# Nanobody mutations at the surface of a UPF0102 protein

The target is the UPF0102 protein DCE41_20520 from Cytophagales, or possibly one domain of it. Its binding site spans the C-terminal tail, neighboring strands, and a helix with the loop leading into it.

Target sequence: MGDQQKTGNQGEVLAQTFLERKGYTLEAKNYRYGKGEIDLVMRAADGWLVFVEVKARKNDFYGNPEQFVSRNQIRQIQKAAEGYLENNGWTPKIRFDIVAILLTNPPQLEHLEDAF

Starting nanobody: QVQLVETGGGLVQTGGSLRLSCKASGRTSSINKIGWFRQAPGKERDFVAKIRWDGGYTTYADSVKGRFTISRDNASNMVYLLMNNLKPEDTAVYYCAALVTKYAPTYVAANYDYWGQGTQVTVSS

Predicted starting complex, target first:
């Protein structure tokens, strides 16, 4: 298992735990629909359905983490979110969040709500 | 074609309050989100707050959370930024901006399609 895979897995566990402490509940993890992928599908405490992109890094050499979400990643998340809604029930209360993580000790997390 | 005009800037003492207004006109039905950005001298435009045009979901930069409130008046196409407990660090030109593209990063100024002229906010110590 490569360093990128381990970093991604560690980041997803940290993001899920962080969001659960904020009162979110997990609905799906690594949800795939066609070519689209969503790292976490969460339900916020206020009932919003939240599609989460997790960005985890071991160092901070490349600027602000929220700037790393590419148009291709956004498109892939959109497609998977559409699939999720088709398969699990449509709701107008959806948002797309980013959880950016710098994997220091302790980890530094930033939660960017309604990021795209 | 969307036009945005900011008003409400001025000089205020530390701890004071101001309310900025942003009037949207033109093809306002094309607006997805309205954001407020600020630019201090020699700095880039920094995200302050964002509101969805429909549904009113709001998001704030950490530096202003709990002090600033963004809101929208649907009847008048006005977006407001109520700024409480102002600090010298809040001194900047404040811009409202319209994002018409769905699913674009809202914290990035370059993604916003239409901009107002800006209004100066100065917080004296």
């Amino acid at each position: 298992m490569g360093d990128q895979q381990k970093t991604g897995n560690q980041g997803e566990v940290l993001a899920q735990t962080f969001l659960e402490r904020k009162g979110y509940t997990l609905e799906a993890k690594n949800y795939r629909y066609g070519k689209g992928e969503i790292d976490l599908v969460m339900r916020a405490a206020d009932g919003w359905l939240v599609f989460v992109e997790v960005k985890a890094r071991k160092n901070d050499f490349y600027g602000n983490p929220e700037q790393f979400v590419s148009r291709n990643q956004i498109r892939q998340i959109q497609k998977a979110a559409e699939g999720y809604l088709e398969n699990n029930g449509w709701t107008p209360k959806i948002r797309f969040d980013i959880v950016a993580i710098l994997l220091t000790n302790p980890p530094q997390l930033e939660h960017l709500e309604d990021a795209f | 074609q969307v036009q945005l005009v900011e008003t409400g800037g001025g000089l205020v003492q530390t701890g004071g309050s101001l309310r900025l207004s942003c009037k949207a006109s033109g093809r306002t039905s094309s607006i997805n989100k309205i954001g407020w950005f600020r630019q201090a001298p020699g700095k880039e435009r920094d995200f302050v707050a964002k509101i969805r045009w429909d549904g009113g979901y709001t998001t704030y930069a950490d530096s202003v959370k709990g002090r600033f409130t963004i809101s929208r008046d649907n009847a008048s196409n006005m977006v407001y930024l109520l700024m409480n407990n102002l600090k010298p660090e809040d001194t900047a030109v404040y811009y409202c901006a319209a994002l018409v593209t769905k699913y674009a990063p809202t914290y990035v100024a370059a993604n916003y399609d239409y901009w107002g002229q800006g209004t100066q906010v100065t917080v004296s110590s």

Numbering is sequential along each chain rather than by an antibody scheme. All structures and outcomes here are computed, and none has been checked by experiment. Each mutant changes one binder residue and is compared with the baseline, the best design so far.

## 1. T106H

T106, in CDR3, packs against target A115 and hydrogen-bonds to the backbone of target D114 and A115. The mutant is inferior by the score. Histidine keeps these contacts, and binder Y103 gains packing on target I74 and R75, so the contacts do not explain the decline.

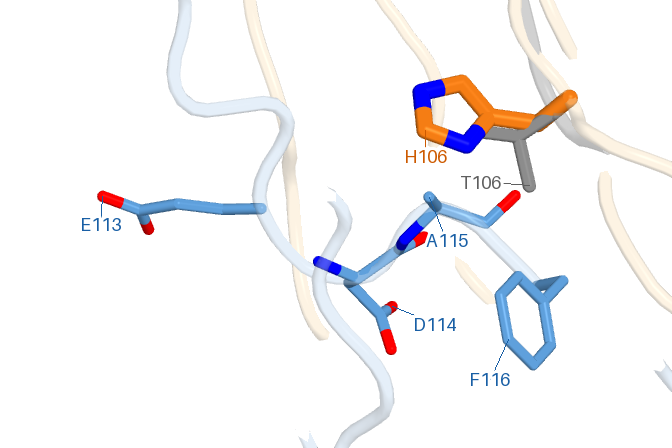
T106H beside target E113 to F116, with the old side chain gray, the new one orange and target residues blue. Throughout, dashed lines are the polar contacts of just the one model drawn; a bond that most other predictions lack is treated as absent in the text.

## 2. R52Y

In CDR2, R52 forms a salt bridge with target D114 and a hydrogen bond to the backbone of target I94. By the score, tyrosine is far inferior. No reliable pose emerges, perhaps because a large, rigid ring cannot fit where the flexible arginine lies.

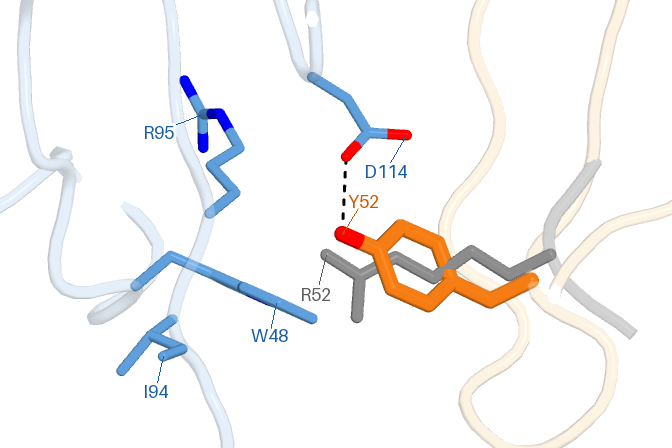
R52Y with target W48, I94, R95 and D114.

## 3. Y103I

Y103 of CDR3 rests against target Q78 and F96. Replacing it gives a far inferior score, and the complex cannot be modelled with confidence. Isoleucine probably lacks the reach and flat face needed to cover this patch.

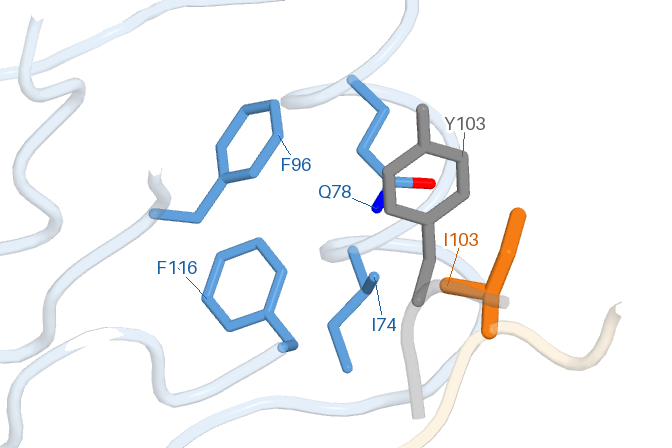
Y103I near target I74, Q78, F96 and F116.

## 4. R52H

This mutation again removes the arginine linking target D114 and I94. The score is essentially unchanged, and the starting design remains the baseline. Histidine packs against target W48 and D114 and hydrogen-bonds to D114, while binder K33 gains a salt bridge to that aspartate. Binder Y57 and T59 lose some contacts. Arginine thus seems replaceable by a smaller polar residue that still engages D114.

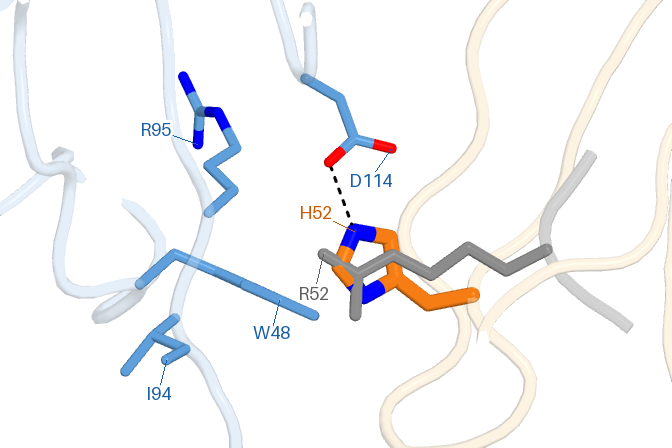
R52H among target W48, I94, R95 and D114.

## 5. V108L

V108, in CDR3, has no persistent contact with the target. The mutant proves superior by the score and becomes the baseline. Leucine packs against target E66 and Q67, probably because its extra carbon lets it reach the loop. The bonding around the target's tail also shifts: binder K33 takes over the D114 salt bridge from K50, which now hydrogen-bonds to the E113 and D114 backbone.

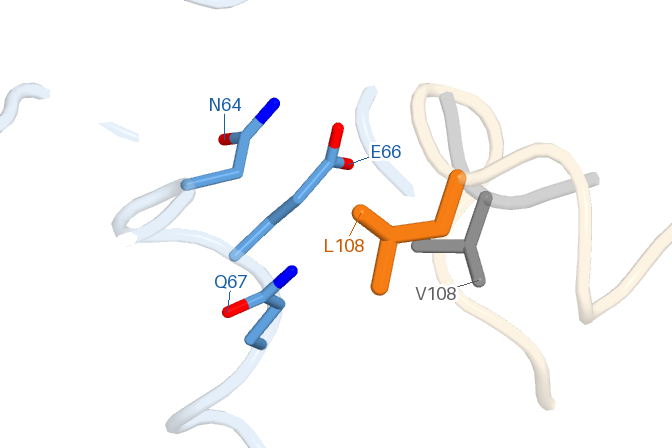
V108L next to target N64, E66 and Q67.

## 6. R52Y

With V108L in place, R52 touches target W48 as well as bonding to I94 and D114. Tyrosine leaves the design far inferior by the score. Once more the pose is uncertain, suggesting that added packing in CDR3 cannot offset a poor fit in CDR2.

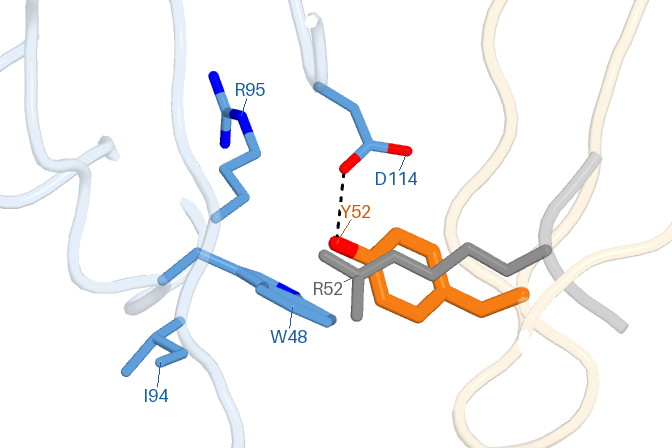
R52Y in the V108L background, with target W48, I94, R95 and D114.

## 7. Y107H

Y107, in CDR3, lies against target E66, L112 and A115 and hydrogen-bonds to the E113 backbone. The score ranks the mutant as far inferior. Histidine retains only the L112 contact, and binder K33 loses its salt bridge. The smaller ring is probably too short to provide both the packing and the backbone bond.

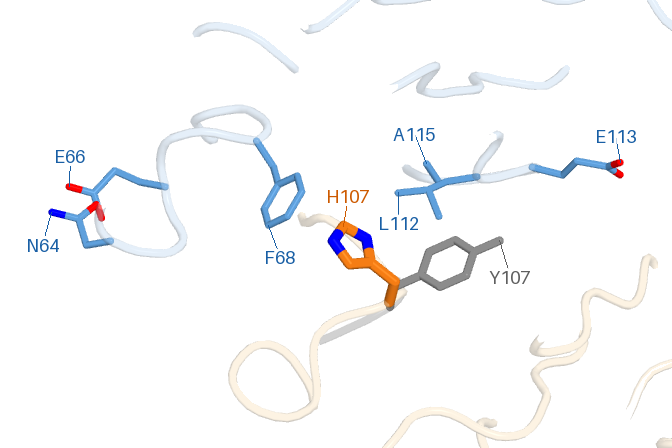
Y107H with target N64, E66, F68, L112, E113 and A115.

## 8. T106I

In the baseline, T106 packs on target A115 and bonds to the backbone of D114 and A115. Isoleucine scores about the same and is not kept. The packing and the backbone-to-backbone bond with A115 survive, while the other hydrogen bonds at this position disappear. The hydroxyl therefore seems dispensable. Given the histidine result, a β-branched shape may matter more.

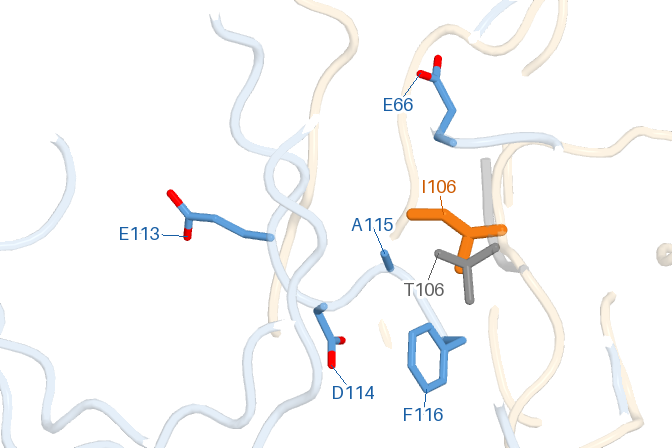
T106I alongside target E66 and E113 to F116.

## 9. T101N

T101 of CDR3 only grazes target R71. The mutation makes no appreciable difference to the score and is set aside. Asparagine is just as peripheral, and a new bond from the binder K102 backbone to target Q78 brings no evident benefit.

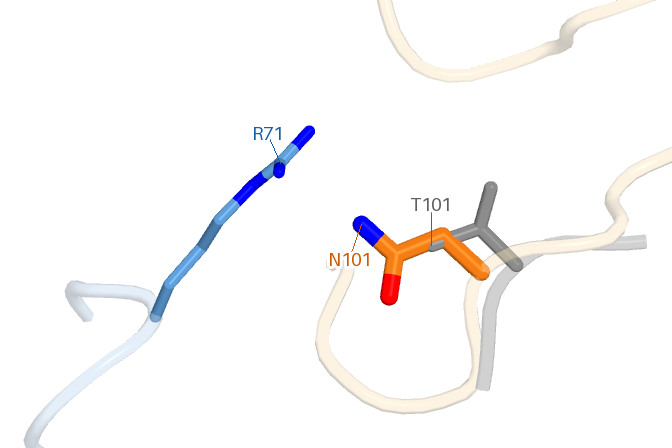
T101N near target R71.

## 10. Y107R

The tyrosine replaced here contacts target E66, L112, A115 and the E113 backbone. Arginine is inferior by the score. It engages E66 through packing, a salt bridge and a hydrogen bond, but gives up the other three residues. Pairing with a loop charge apparently does not make up for releasing the tail.

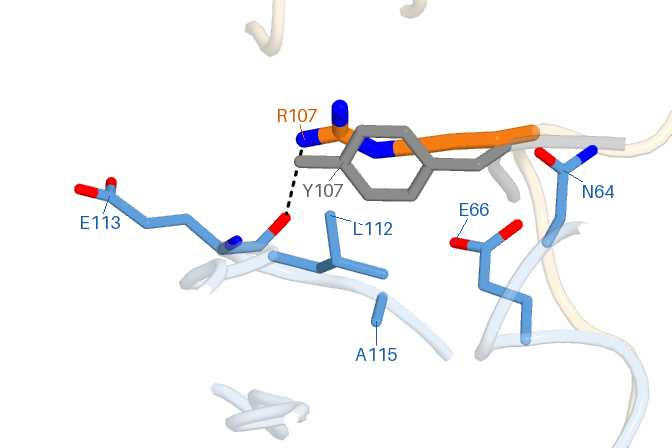
Y107R with target N64, E66, L112, E113 and A115.

## 11. N32L

N32, in CDR1, makes no lasting target contact. The mutant scores on a par with the baseline, which stands. Leucine also stays clear of the target, likely explaining the lack of effect, although neighboring binder K33 gains a bond to the target D114 backbone.

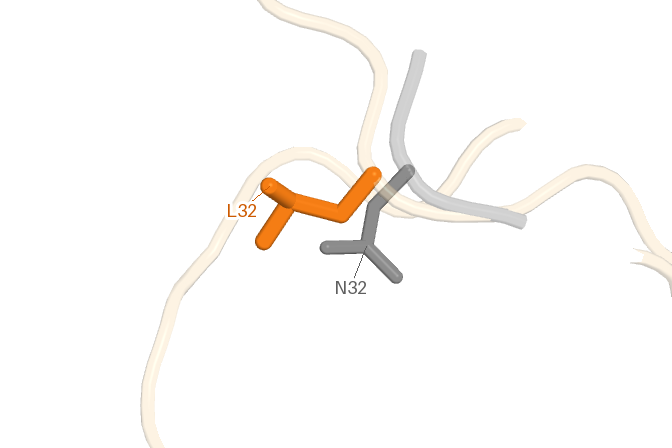
N32L, with no target residue close enough to draw.

## 12. K33R

K33, also in CDR1, forms a salt bridge with target D114. Arginine yields a superior score, making V108L+K33R the baseline. The bridge persists and binder K50 regains its own, so R33, K50 and R52 all pair with D114. The broader guanidinium group may let these side chains share the aspartate more easily.

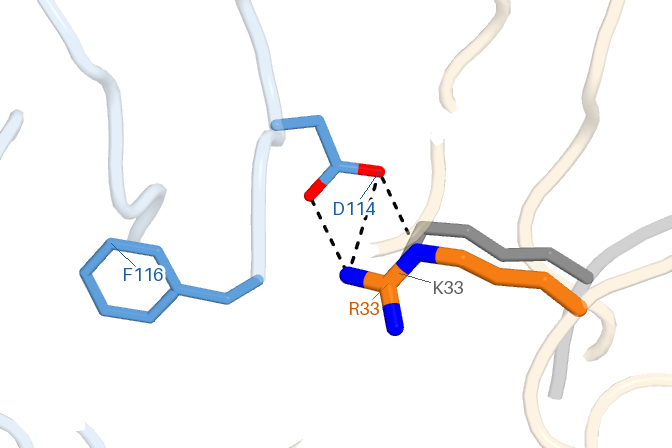
K33R beside target D114 and F116.

## 13. Y107M

Y107 now packs on target L112 and A115 and still bonds to the E113 backbone. By the score, methionine is inferior. It merely brushes target E66 and E113, and binder K50 loses its own bond to E113. Hydrophobicity alone seems insufficient without tyrosine's ring and hydroxyl.

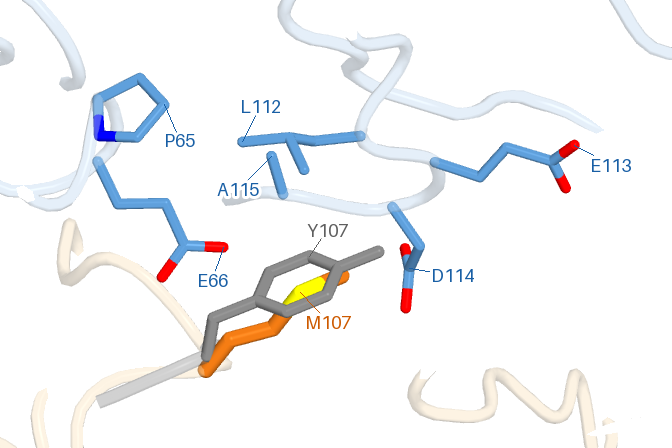
Y107M with target P65, E66 and L112 to A115.

## 14. P105E

P105, in CDR3, sits against target E66 and I74. The mutant is superior by the score, and V108L+K33R+P105E becomes the baseline. Glutamate packs along target Q67, F68 and V69 and hydrogen-bonds to the backbone of the last two. It forms no salt bridge, so the gain probably comes from its reach and from its carboxylate accepting bonds from the loop's amide groups.

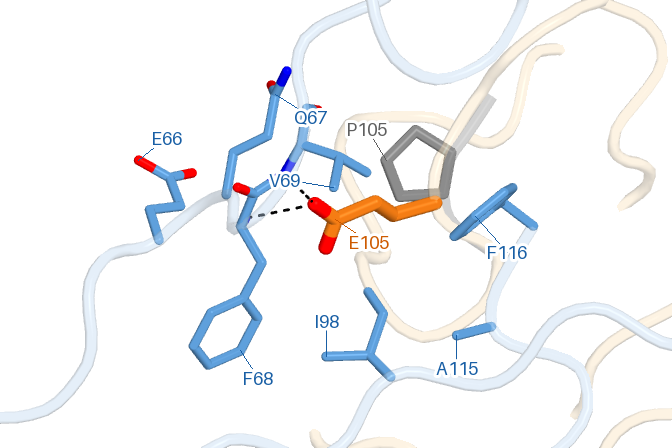
P105E with target E66 to V69, I98, A115 and F116.

## 15. Y107D

Y107 keeps its contacts with target L112, E113 and A115 in this baseline. Aspartate gives a far inferior score. The model finds no dependable pose, plausibly because a short acid loses the packing and puts negative charge near target E66 and E113.

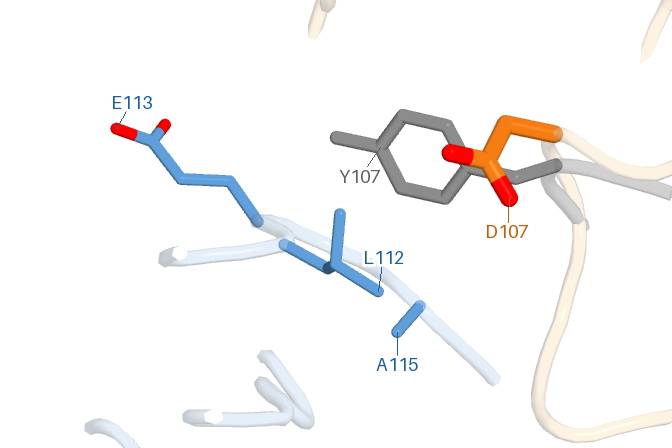
Y107D laid onto the earlier design's pose, with target L112, E113 and A115.

## 16. A104E

A104, in CDR3, lightly touches target I74, A115 and F116. The score hardly moves, so alanine stays. Glutamate packs against target R71 and forms a salt bridge with it, but the cost of shedding water from both charges may cancel the benefit.

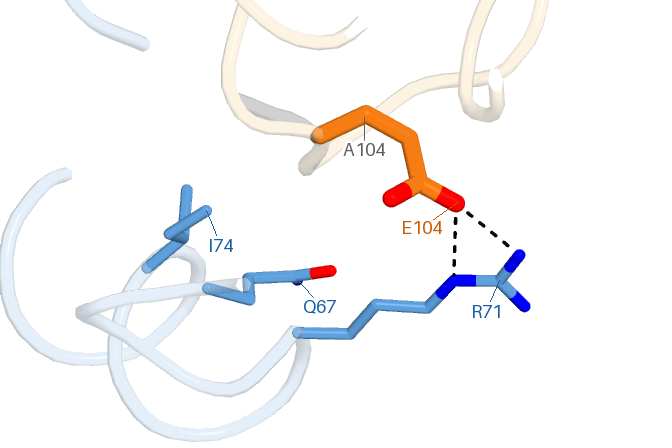
A104E near target Q67, R71 and I74.

## 17. Y57R

Y57 of CDR2 packs against target W48, R95 and D114 and hydrogen-bonds to E113. The mutant is comparable by the score and is not adopted. Arginine still packs on W48 and R95 and forms salt bridges with target D46 and E113. Repulsion from R95 and the loss of binder K50's bridge to D114 probably offset these gains.

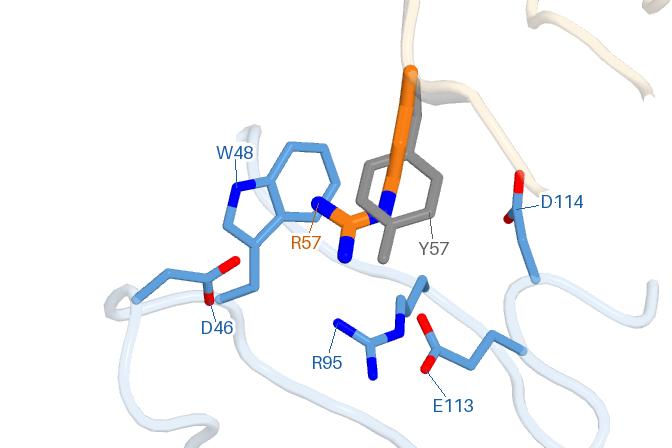
Y57R with target D46, W48, R95, E113 and D114.

## Final design and target preferences

The best design is K33R+P105E+V108L. It is far superior to the start by the score, and its interface is predicted with confidence.

Final nanobody: QVQLVETGGGLVQTGGSLRLSCKASGRTSSINRIGWFRQAPGKERDFVAKIRWDGGYTTYADSVKGRFTISRDNASNMVYLLMNNLKPEDTAVYYCAALVTKYAETYLAANYDYWGQGTQVTVSS

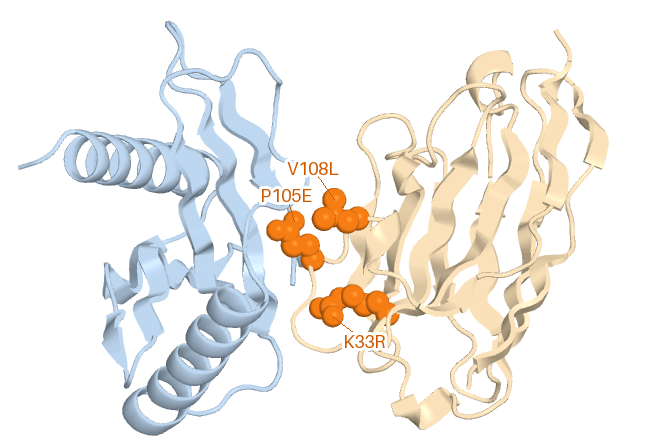
The final complex, with the target pale blue, the binder pale orange and the mutated side chains as orange spheres.

The predictions favor a binder that holds the target's tail, helix and adjoining loop together. Target D114 attracts a basic cluster at binder positions 33, 50 and 52, with arginine preferred to lysine at 33. Position 52 tolerates histidine, and position 57 can cover target W48 and R95 with tyrosine or arginine.

In CDR3, the predictions favor tyrosine at 103 against the helix and at 107 against target L112, E113 and A115. Between them, position 106 pairs with the tail's backbone and accepts β-branched threonine or isoleucine. The target loop from E66 to V69 is best met by glutamate at 105 for backbone hydrogen bonds and leucine at 108 for packing.

The changes to avoid are tyrosine at 52, isoleucine at 103, histidine at 106 and every tested replacement of Y107. New salt bridges from positions 57 and 104 offer no predicted advantage, nor do the mutations tried at the peripheral positions 32 and 101.